Design review of a minibinder against a Paeniglutamicibacter DUF4262 protein

A glutamine flanked by glycines sits in a loop of the target, a DUF4262 domain-containing protein from Paeniglutamicibacter. The sequence shown may be one domain of that protein.

Target: MNYLPCTDPEIAQILHPYREQINTNGFCLIHDSGQGGLQELCYTAGMTEHGLPELIARMEDFAGLPDGTPMLMAQLVVKLRELTEGYADGETHEVKGTWVRLSDQNLHIPLCGIALAMYGSSYRLLQVRPCANGPGTWKRGQAICLN

Starting binder, 70 residues: MSEEEKKQEKKLEKLREEIEEAKKEGYEIVGVASKDGLLIVALYSEKENRYIDLQKKLKEEYIEKFIKEL

In silico complex, binder last:
């Protein structure tokens, strides 16, 4: 994946702090407060530059977390980028007692403004959703098909 | 109206014109996002199976104005 070309100086200026965070940390985490009635979101930028999908969470899906959705997402990214083969749709992961599932179902590219501005409409995206149970529940006392 | 306000209104009008031109070519708005004064309108054409995005730097109040018009 190539870096986002600089097409408009005013927009490049907006992206600069995020670009610096990606250069320093390998990614950045964006909290979109839902201006004008838009959905409140937490998402990544920079994972695309490593050939991986960006991650997005709706803040409402994780209401009540003691440390909040941004902390969950940051911890998840740290865990996931250690994986040799990356991460994909359908995976479940546990972070500090919270189980999540990665899903590409029902997602549309336009949800992540900063990532869209950097990578255009072709970056890959996975939603981080709450998962009531990890792999253990589907294994307890019942064999089930994972489809 | 201040020079800055005139610039903001002109940017918003240009964005509306770009959206209408895209709609004439078969595109539809499929998403709107904003952050830090960046407004992005994403459009999709089923005929072309293609996305395009329109981006403007605007003051927050003009972004809110645009979003409420949708």
């Amino acid at each position: 994946m190539n870096y986002l070309p600089c097409t408009d100086p005013e927009i490049a200026q907006i992206l600069h702090p995020y670009r610096e965070q990606i250069n320093t940390n390998g990614f950045c985490l964006i909290h979109d407060s839902g201006q004008g009635g838009l959905q409140e979101l937490c998402y990544t930028a920079g994972m695309t530059e490593h050939g991986l999908p960006e991650l997005i969470a709706r803040m409402e899906d994780f209401a009540g977390l003691p440390d909040g959705t941004p902390m969950l997402m940051a911890q998840l990214v740290v865990k996931l980028r250690e994986l040799t083969e990356g991460y994909a749709d359908g995976e479940t992961h546990e972070v500090k007692g919270t189980w999540v599932r990665l899903s590409d179902q029902n997602l549309h590219i336009p949800l992540c403004g900063i990532a869209l501005a950097m990578y255009g409409s072709s970056y890959r995206l996975l939603q981080v959703r709450p998962c009531a149970n990890g792999p253990g529940t589907w294994k307890r006392g019942q064999a089930i098909c994972l489809n | 109206m201040s020079e800055e306000e005139k610039k903001q209104e002109k940017k918003l009008e240009k964005l509306r014109e770009e959206i209408e031109e895209a709609k004439k070519e078969g595109y539809e708005i499929v998403g709107v996002a904003s952050k830090d004064g960046l407004l992005i309108v994403a459009l999709y054409s089923e005929k072309e199976n293609r996305y395009i995005d329109l981006q403007k730097k605007l003051k927050e109040e003009y972004i809110e104005k645009f979003i409420k018009e949708l």

That glutamine is Q35, and the site also takes in helices bearing I11, I14, I114, L116 and A117. All structures and binding outcomes here come from computation, not measurement. Each variant is built on the best design so far, the incumbent, and compared with it. Mutations always refer to the binder.

1. K11Q and I67S remove a charge from the binder's first helix and a hydrophobic side chain from its second. The starting design has no reliable placement on the target, so neither old residue has known partners. The pair is likely a setback and is dropped. The variant is not reliably placed either, so contacts cannot explain the loss or assign it to one mutation.

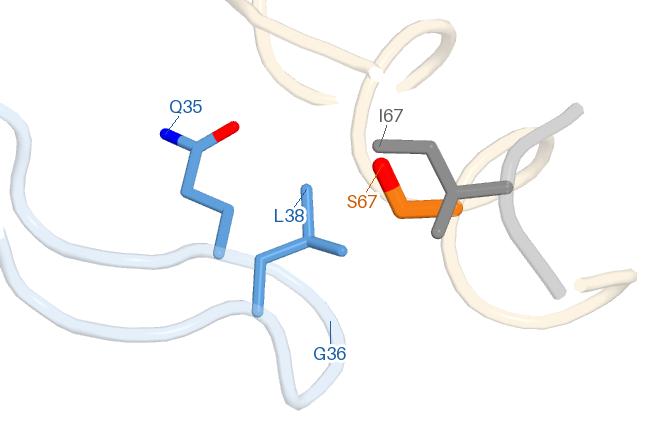
I67S near target Q35, G36 and L38, with the old side chain gray, the new one orange and target residues blue. Dashes in these pictures mark polar contacts in a single prediction; the text goes by what most predictions agree on, which may be fewer bonds.

2. E64A trims a second-helix glutamate whose partners are unknown. With it in place, the binder is predicted to bind about as before. The docking stays uncertain, and the starting design remains the incumbent.

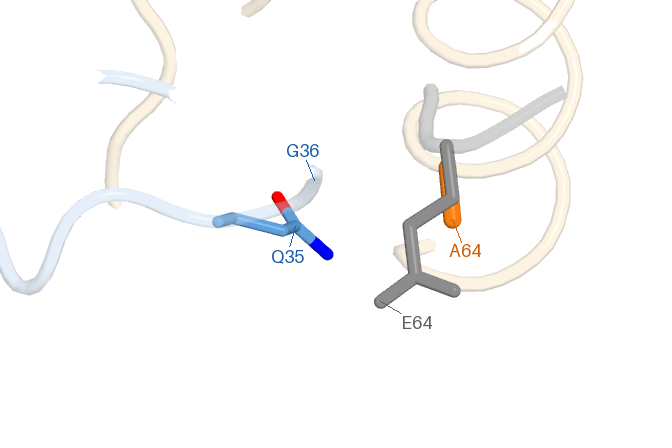
E64A with target Q35 and G36.

3. G31E puts an acidic side chain on a first-strand glycine, again without assignable contacts. The computed verdict is an impaired binder, and G31 stays. No dependable complex emerges, though a side chain here might crowd its surroundings.

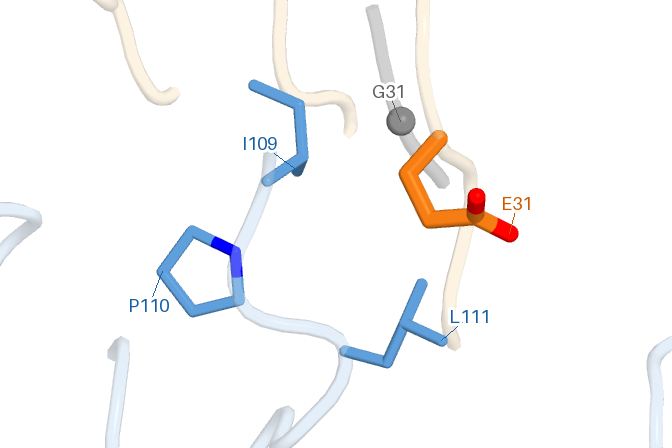
G31E with target I109, P110 and L111.

4. N49G removes a side chain from the third strand, where no contacts can yet be read. Predicted binding afterward is about the same. The position on the target remains unresolved, and the mutation is not kept.

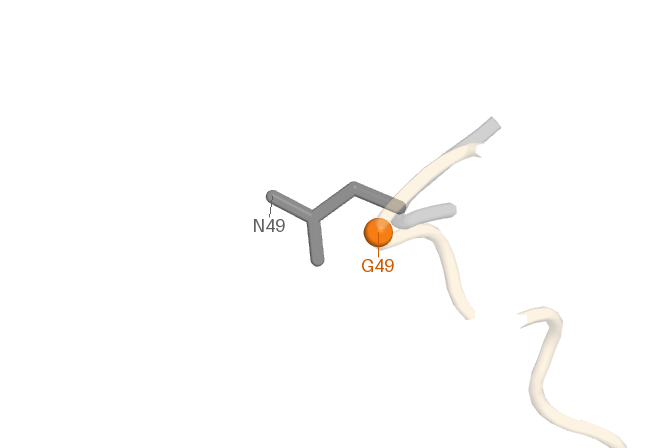
N49G, with no target residue close enough to be drawn.

5. A42Q lengthens a second-strand residue and Q55F puts an aromatic ring on the third strand; neither old residue has established partners. Predicted affinity goes up, and this variant becomes the incumbent. The binder now docks convincingly, with Q42 against target L111 and F55 against target I11, L116 and A117. A ring covering that hydrophobic patch is a plausible anchor, but the two mutations share the credit.

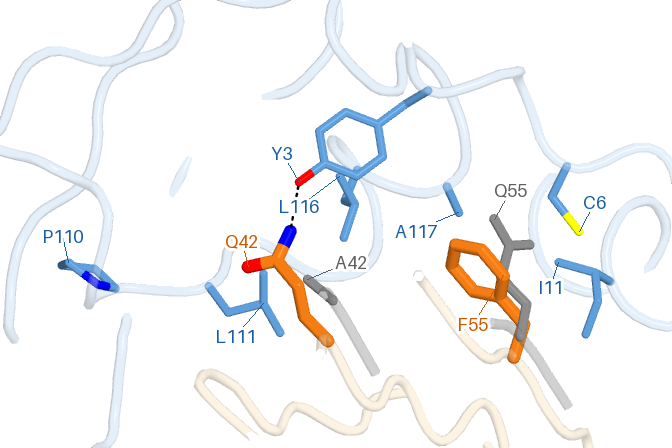
Q55F and A42Q with target Y3, C6, I11, P110, L111, L116 and A117.

6. K57Y replaces a third-strand lysine that lies against target E10 and I14. It is likely a large setback and is rejected. The binder no longer finds a reliable placement. Lysine probably suits this spot because its flexible carbon chain can rest on isoleucine while its positive charge stays near glutamate, a combination tyrosine cannot offer.

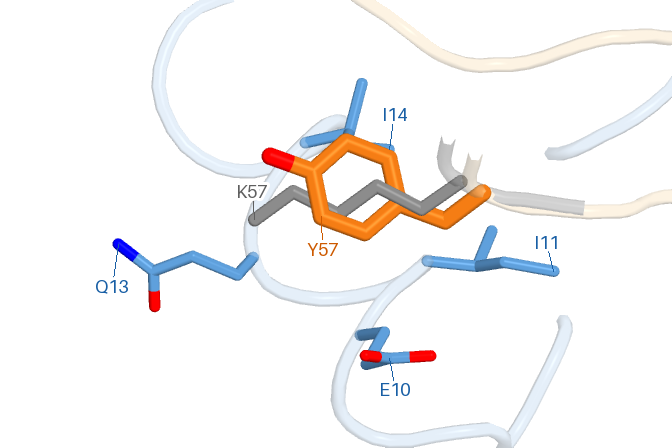
K57Y with target E10, I11, Q13 and I14.

7. S34A removes a first-strand hydroxyl that hydrogen-bonds to target Q35. The resulting binder is predicted to hold the target more tightly, and A34 is carried forward. Alanine only grazes target D32, Q35 and L38, but neighboring binder K35 now rests on target D32. The serine's bond may have been worth less than letting this strand settle.

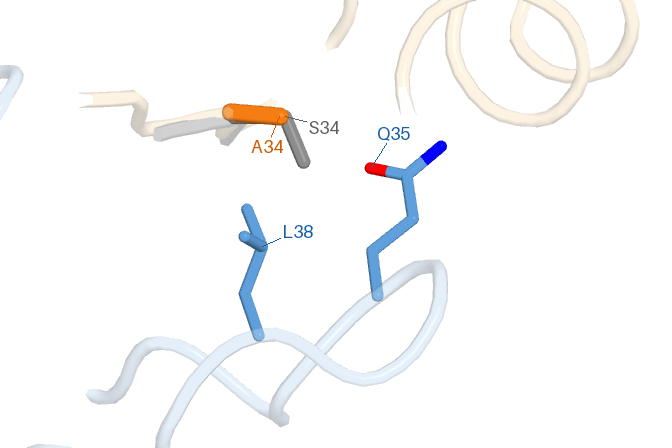
S34A with target Q35 and L38.

8. E60D shortens a second-helix acid that also hydrogen-bonds to target Q35. The modelled verdict is an improved binder, which takes over as incumbent. D60 keeps the bond, and binder K35 gains contact with target H31. The shorter side chain may make the same interaction while giving up less freedom of motion.

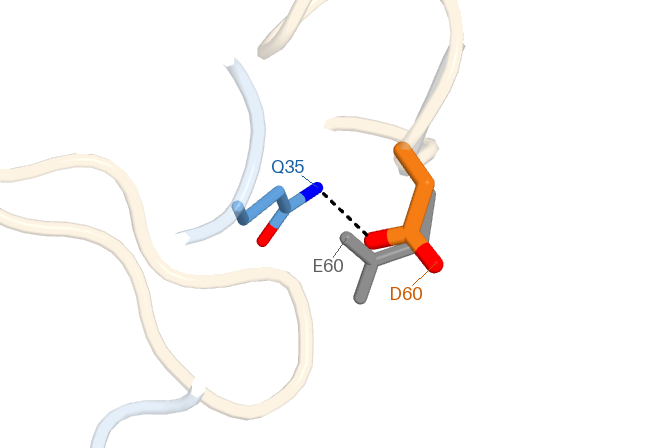
E60D with target Q35.

9. A33N enlarges a first-strand alanine resting on target L111, and E64R reverses the charge of a second-helix residue lying against target Q35. Predicted binding is much weaker, so both are discarded. N33 hydrogen-bonds to target D32 and touches G113, but R64 has no lasting partner, and binder K35 loses target I30 and H31. Either a displaced strand or the reversed charge could be responsible.

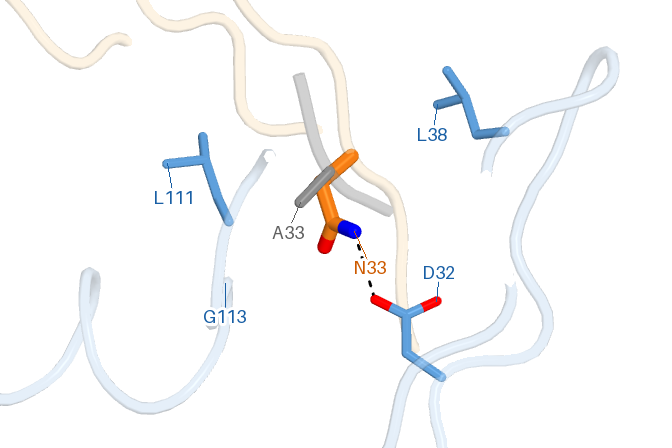
A33N with target D32, L38, L111 and G113.

10. Y51E swaps a third-strand tyrosine with no persistent target contact for an acid. Predicted affinity is flat, and Y51 stays. The glutamate merely brushes target L116 and S121, which suggests a peripheral position.

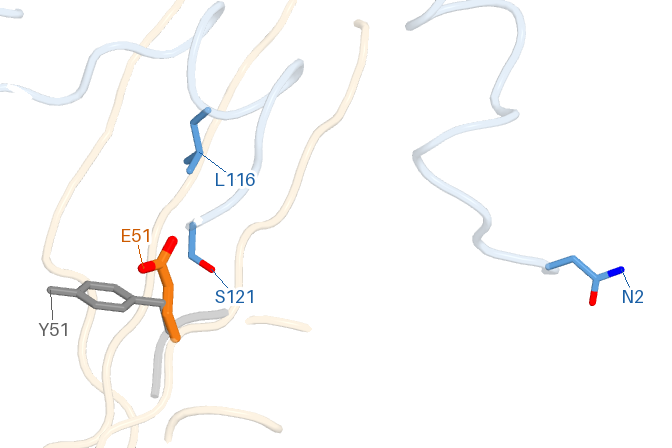
Y51E with target N2, L116 and S121.

11. I40A cuts back a second-strand isoleucine that sits against target L111 and G113. It is likely an improvement and joins the incumbent. Alanine hardly reaches those residues, yet contacts appear elsewhere: binder A34 with target Q35, binder L38 with target I114, and binder Y51 with target S121. The isoleucine may have been propping the surfaces apart.

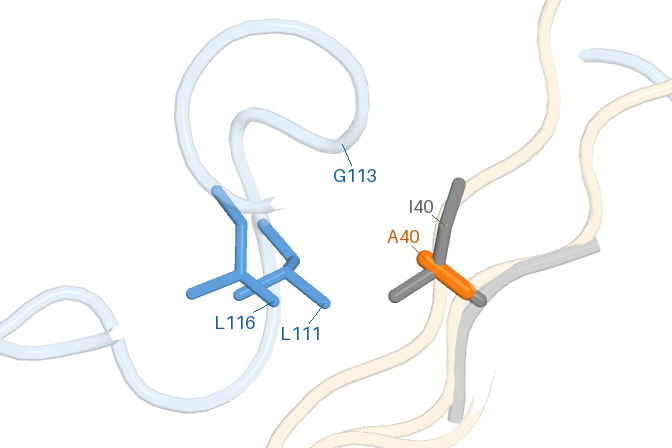
I40A with target L111, G113 and L116.

12. G31N adds an amide side chain to the first-strand glycine, which only skims target L111. This variant is expected to bind more loosely and is set aside. N31 hydrogen-bonds to the backbone of target I109 and leans on L111, but binder A34 loses target Q35 and binder Y51 loses target S121. Taken with G31E, this suggests that added bulk here disturbs the wider fit.

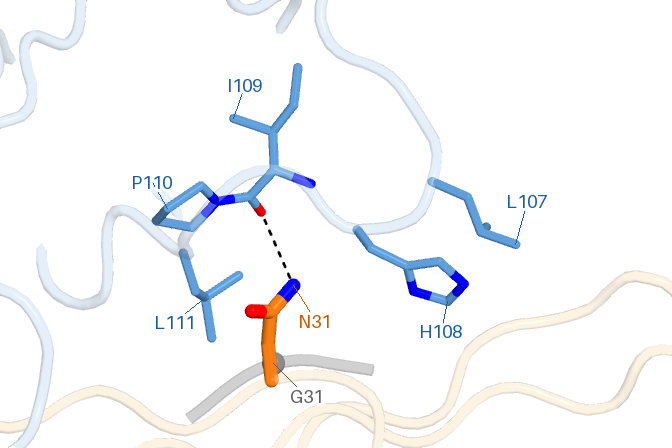
G31N with target L107, H108, I109, P110 and L111.

13. E21L makes a first-helix position hydrophobic, where the glutamate has no regular target partner. The computed verdict is a roughly equivalent binder, and the incumbent stands. Leucine finds no partner either, so the position appears to lie outside the interface.

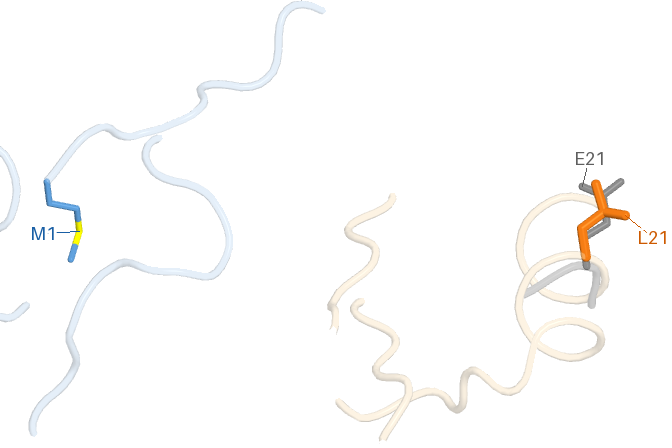
E21L with target M1.

14. V32I slightly enlarges a first-strand valine that touches target L38. Binding is predicted to be about the same, so V32 is retained. Isoleucine meets the same leucine, and its extra carbon apparently adds nothing useful.

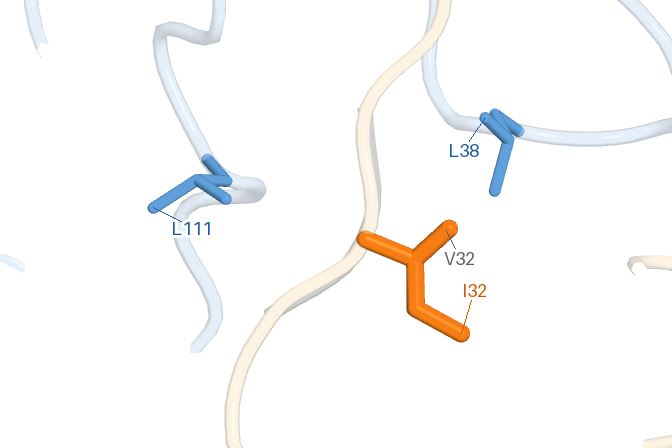
V32I with target L38 and L111.

15. A33V adds branching to the alanine on target L111, while D60E lengthens the acid that hydrogen-bonds to target Q35. Predicted affinity drops sharply, and neither is kept. V33 still meets L111, and E60 lies against Q35 with a hydrogen bond involving backbone. However, binder A34 loses target Q35, and binder K35 loses target H31 and D32. Both variants that enlarge A33 strip contacts from K35, which hints at crowding, but neither tests that position alone.

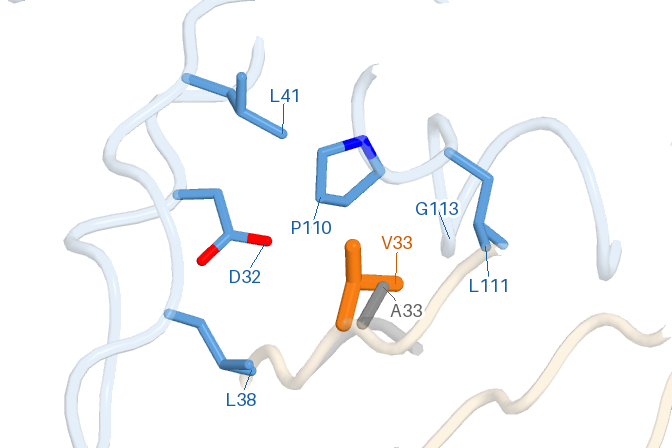
A33V with target D32, L38, L41, P110, L111 and G113.

16. F55V shrinks the third-strand ring that covers target I11, L116 and A117. It is likely a setback, and F55 stays. Valine keeps I11 and A117 but misses L116, and binder L38 loses target I114. A new hydrogen bond from binder D53 to the backbone of target S121 does not make up the difference. The patch seems to need the ring's reach.

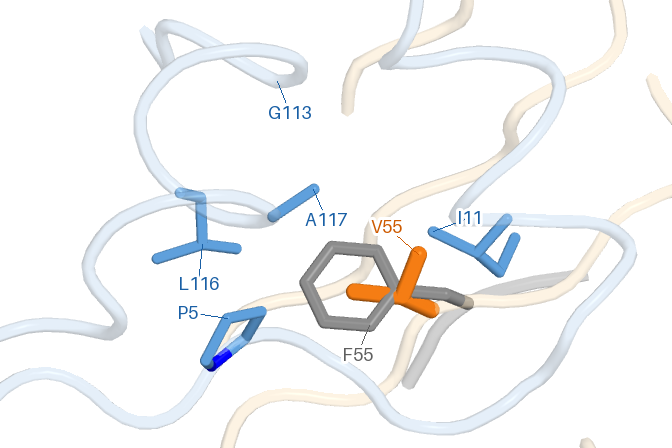
F55V with target P5, I11, G113, L116 and A117.

17. L38I changes the shape of the binder's second-strand leucine, which nestles against target I11, I14 and I114. The binder is then predicted to attach more loosely, so the incumbent is unchanged. Isoleucine retains I11 and I14 but not I114, and binder K35 loses target D32. Branching nearer the backbone probably fills this pocket less well.

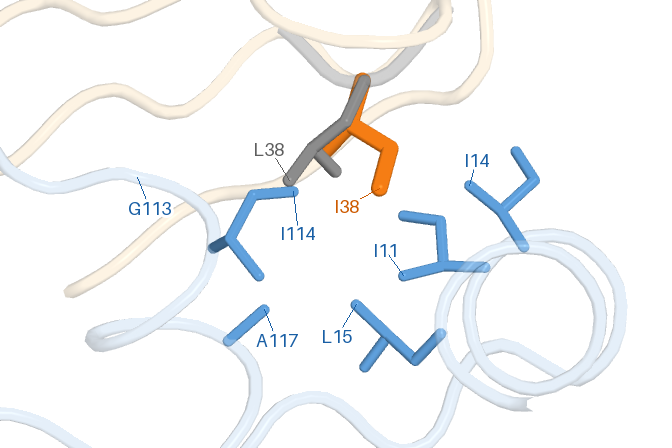
Binder L38I with target I11, I14, L15, G113, I114 and A117.

18. L38N puts a polar residue of similar size in place of that leucine on target I11, I14 and I114. The modelled verdict is a severely impaired binder, which is rejected. No trustworthy docking survives, plausibly because an amide among isoleucines loses water without gaining hydrogen-bond partners.

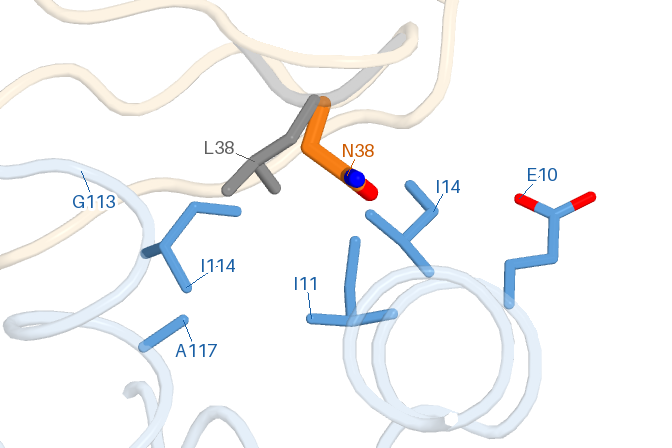
Binder L38N, laid onto the earlier design's pose, with target E10, I11, I14, G113, I114 and A117.

19. L38P substitutes proline for the same leucine among target I11, I14 and I114. Predicted binding is far weaker, and leucine stays. The binder again cannot be placed with confidence. Proline lacks leucine's reach and a backbone NH, so it probably underfills the pocket and may also distort the strand.

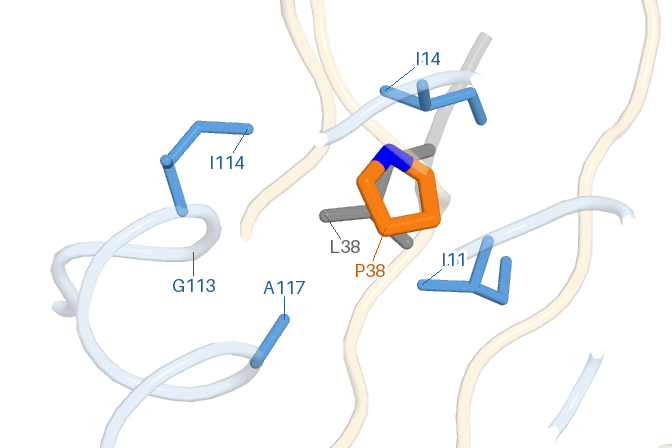
Binder L38P with target I11, I14, G113, I114 and A117.

The best design overall is variant 11, carrying S34A, I40A, A42Q, Q55F and E60D. It is predicted to bind far better than the start, with a confidently modelled interface.

Final binder: MSEEEKKQEKKLEKLREEIEEAKKEGYEIVGVAAKDGLLAVQLYSEKENRYIDLFKKLKDEYIEKFIKEL

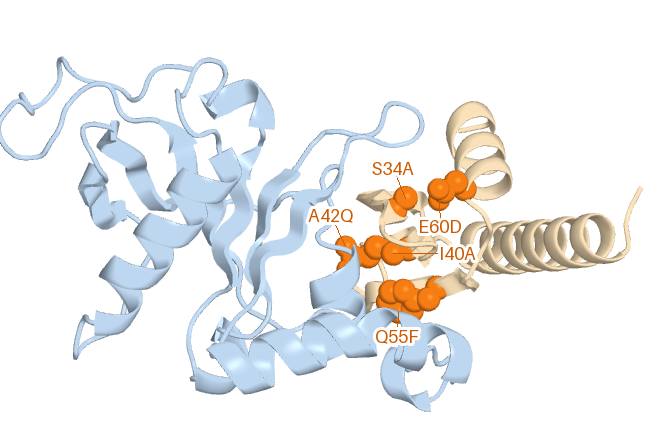
The final complex, with the target pale blue, the binder pale orange and side chains that differ from the start as orange spheres.

The predictions favor a hydrophobic center made of binder L38, against target I11, I14 and I114, and binder F55, across target I11, L116 and A117. Leucine outperforms isoleucine, asparagine and proline at the first position, and phenylalanine outperforms valine at the second. Beside them, binder K57 offers a long, positive side chain to target E10 and I14, where tyrosine fares badly.

Around that center, the models prefer small binder residues: glycine at 31, alanine at 34 and 40, and probably alanine at 33. These seem to let binder K35 lie along target I30, H31, D32 and I114 and hydrogen-bond to the H31 backbone. Target Q35 favors the short acid D60 as a partner, with binder E64 alongside. Binder position 32 accepts valine or isoleucine against target L38.

The final model also has binder K11 in a salt bridge with target E10, binder D36 hydrogen-bonded to target Y18, binder Q42 and D53 hydrogen-bonded to target S121, and binder I67 against target G36 and L38, though none of these is tested alone. The predictions argue against polar residues or proline in the hydrophobic center, and against extra bulk where the binder's strands face target L111, even when it brings a new hydrogen bond.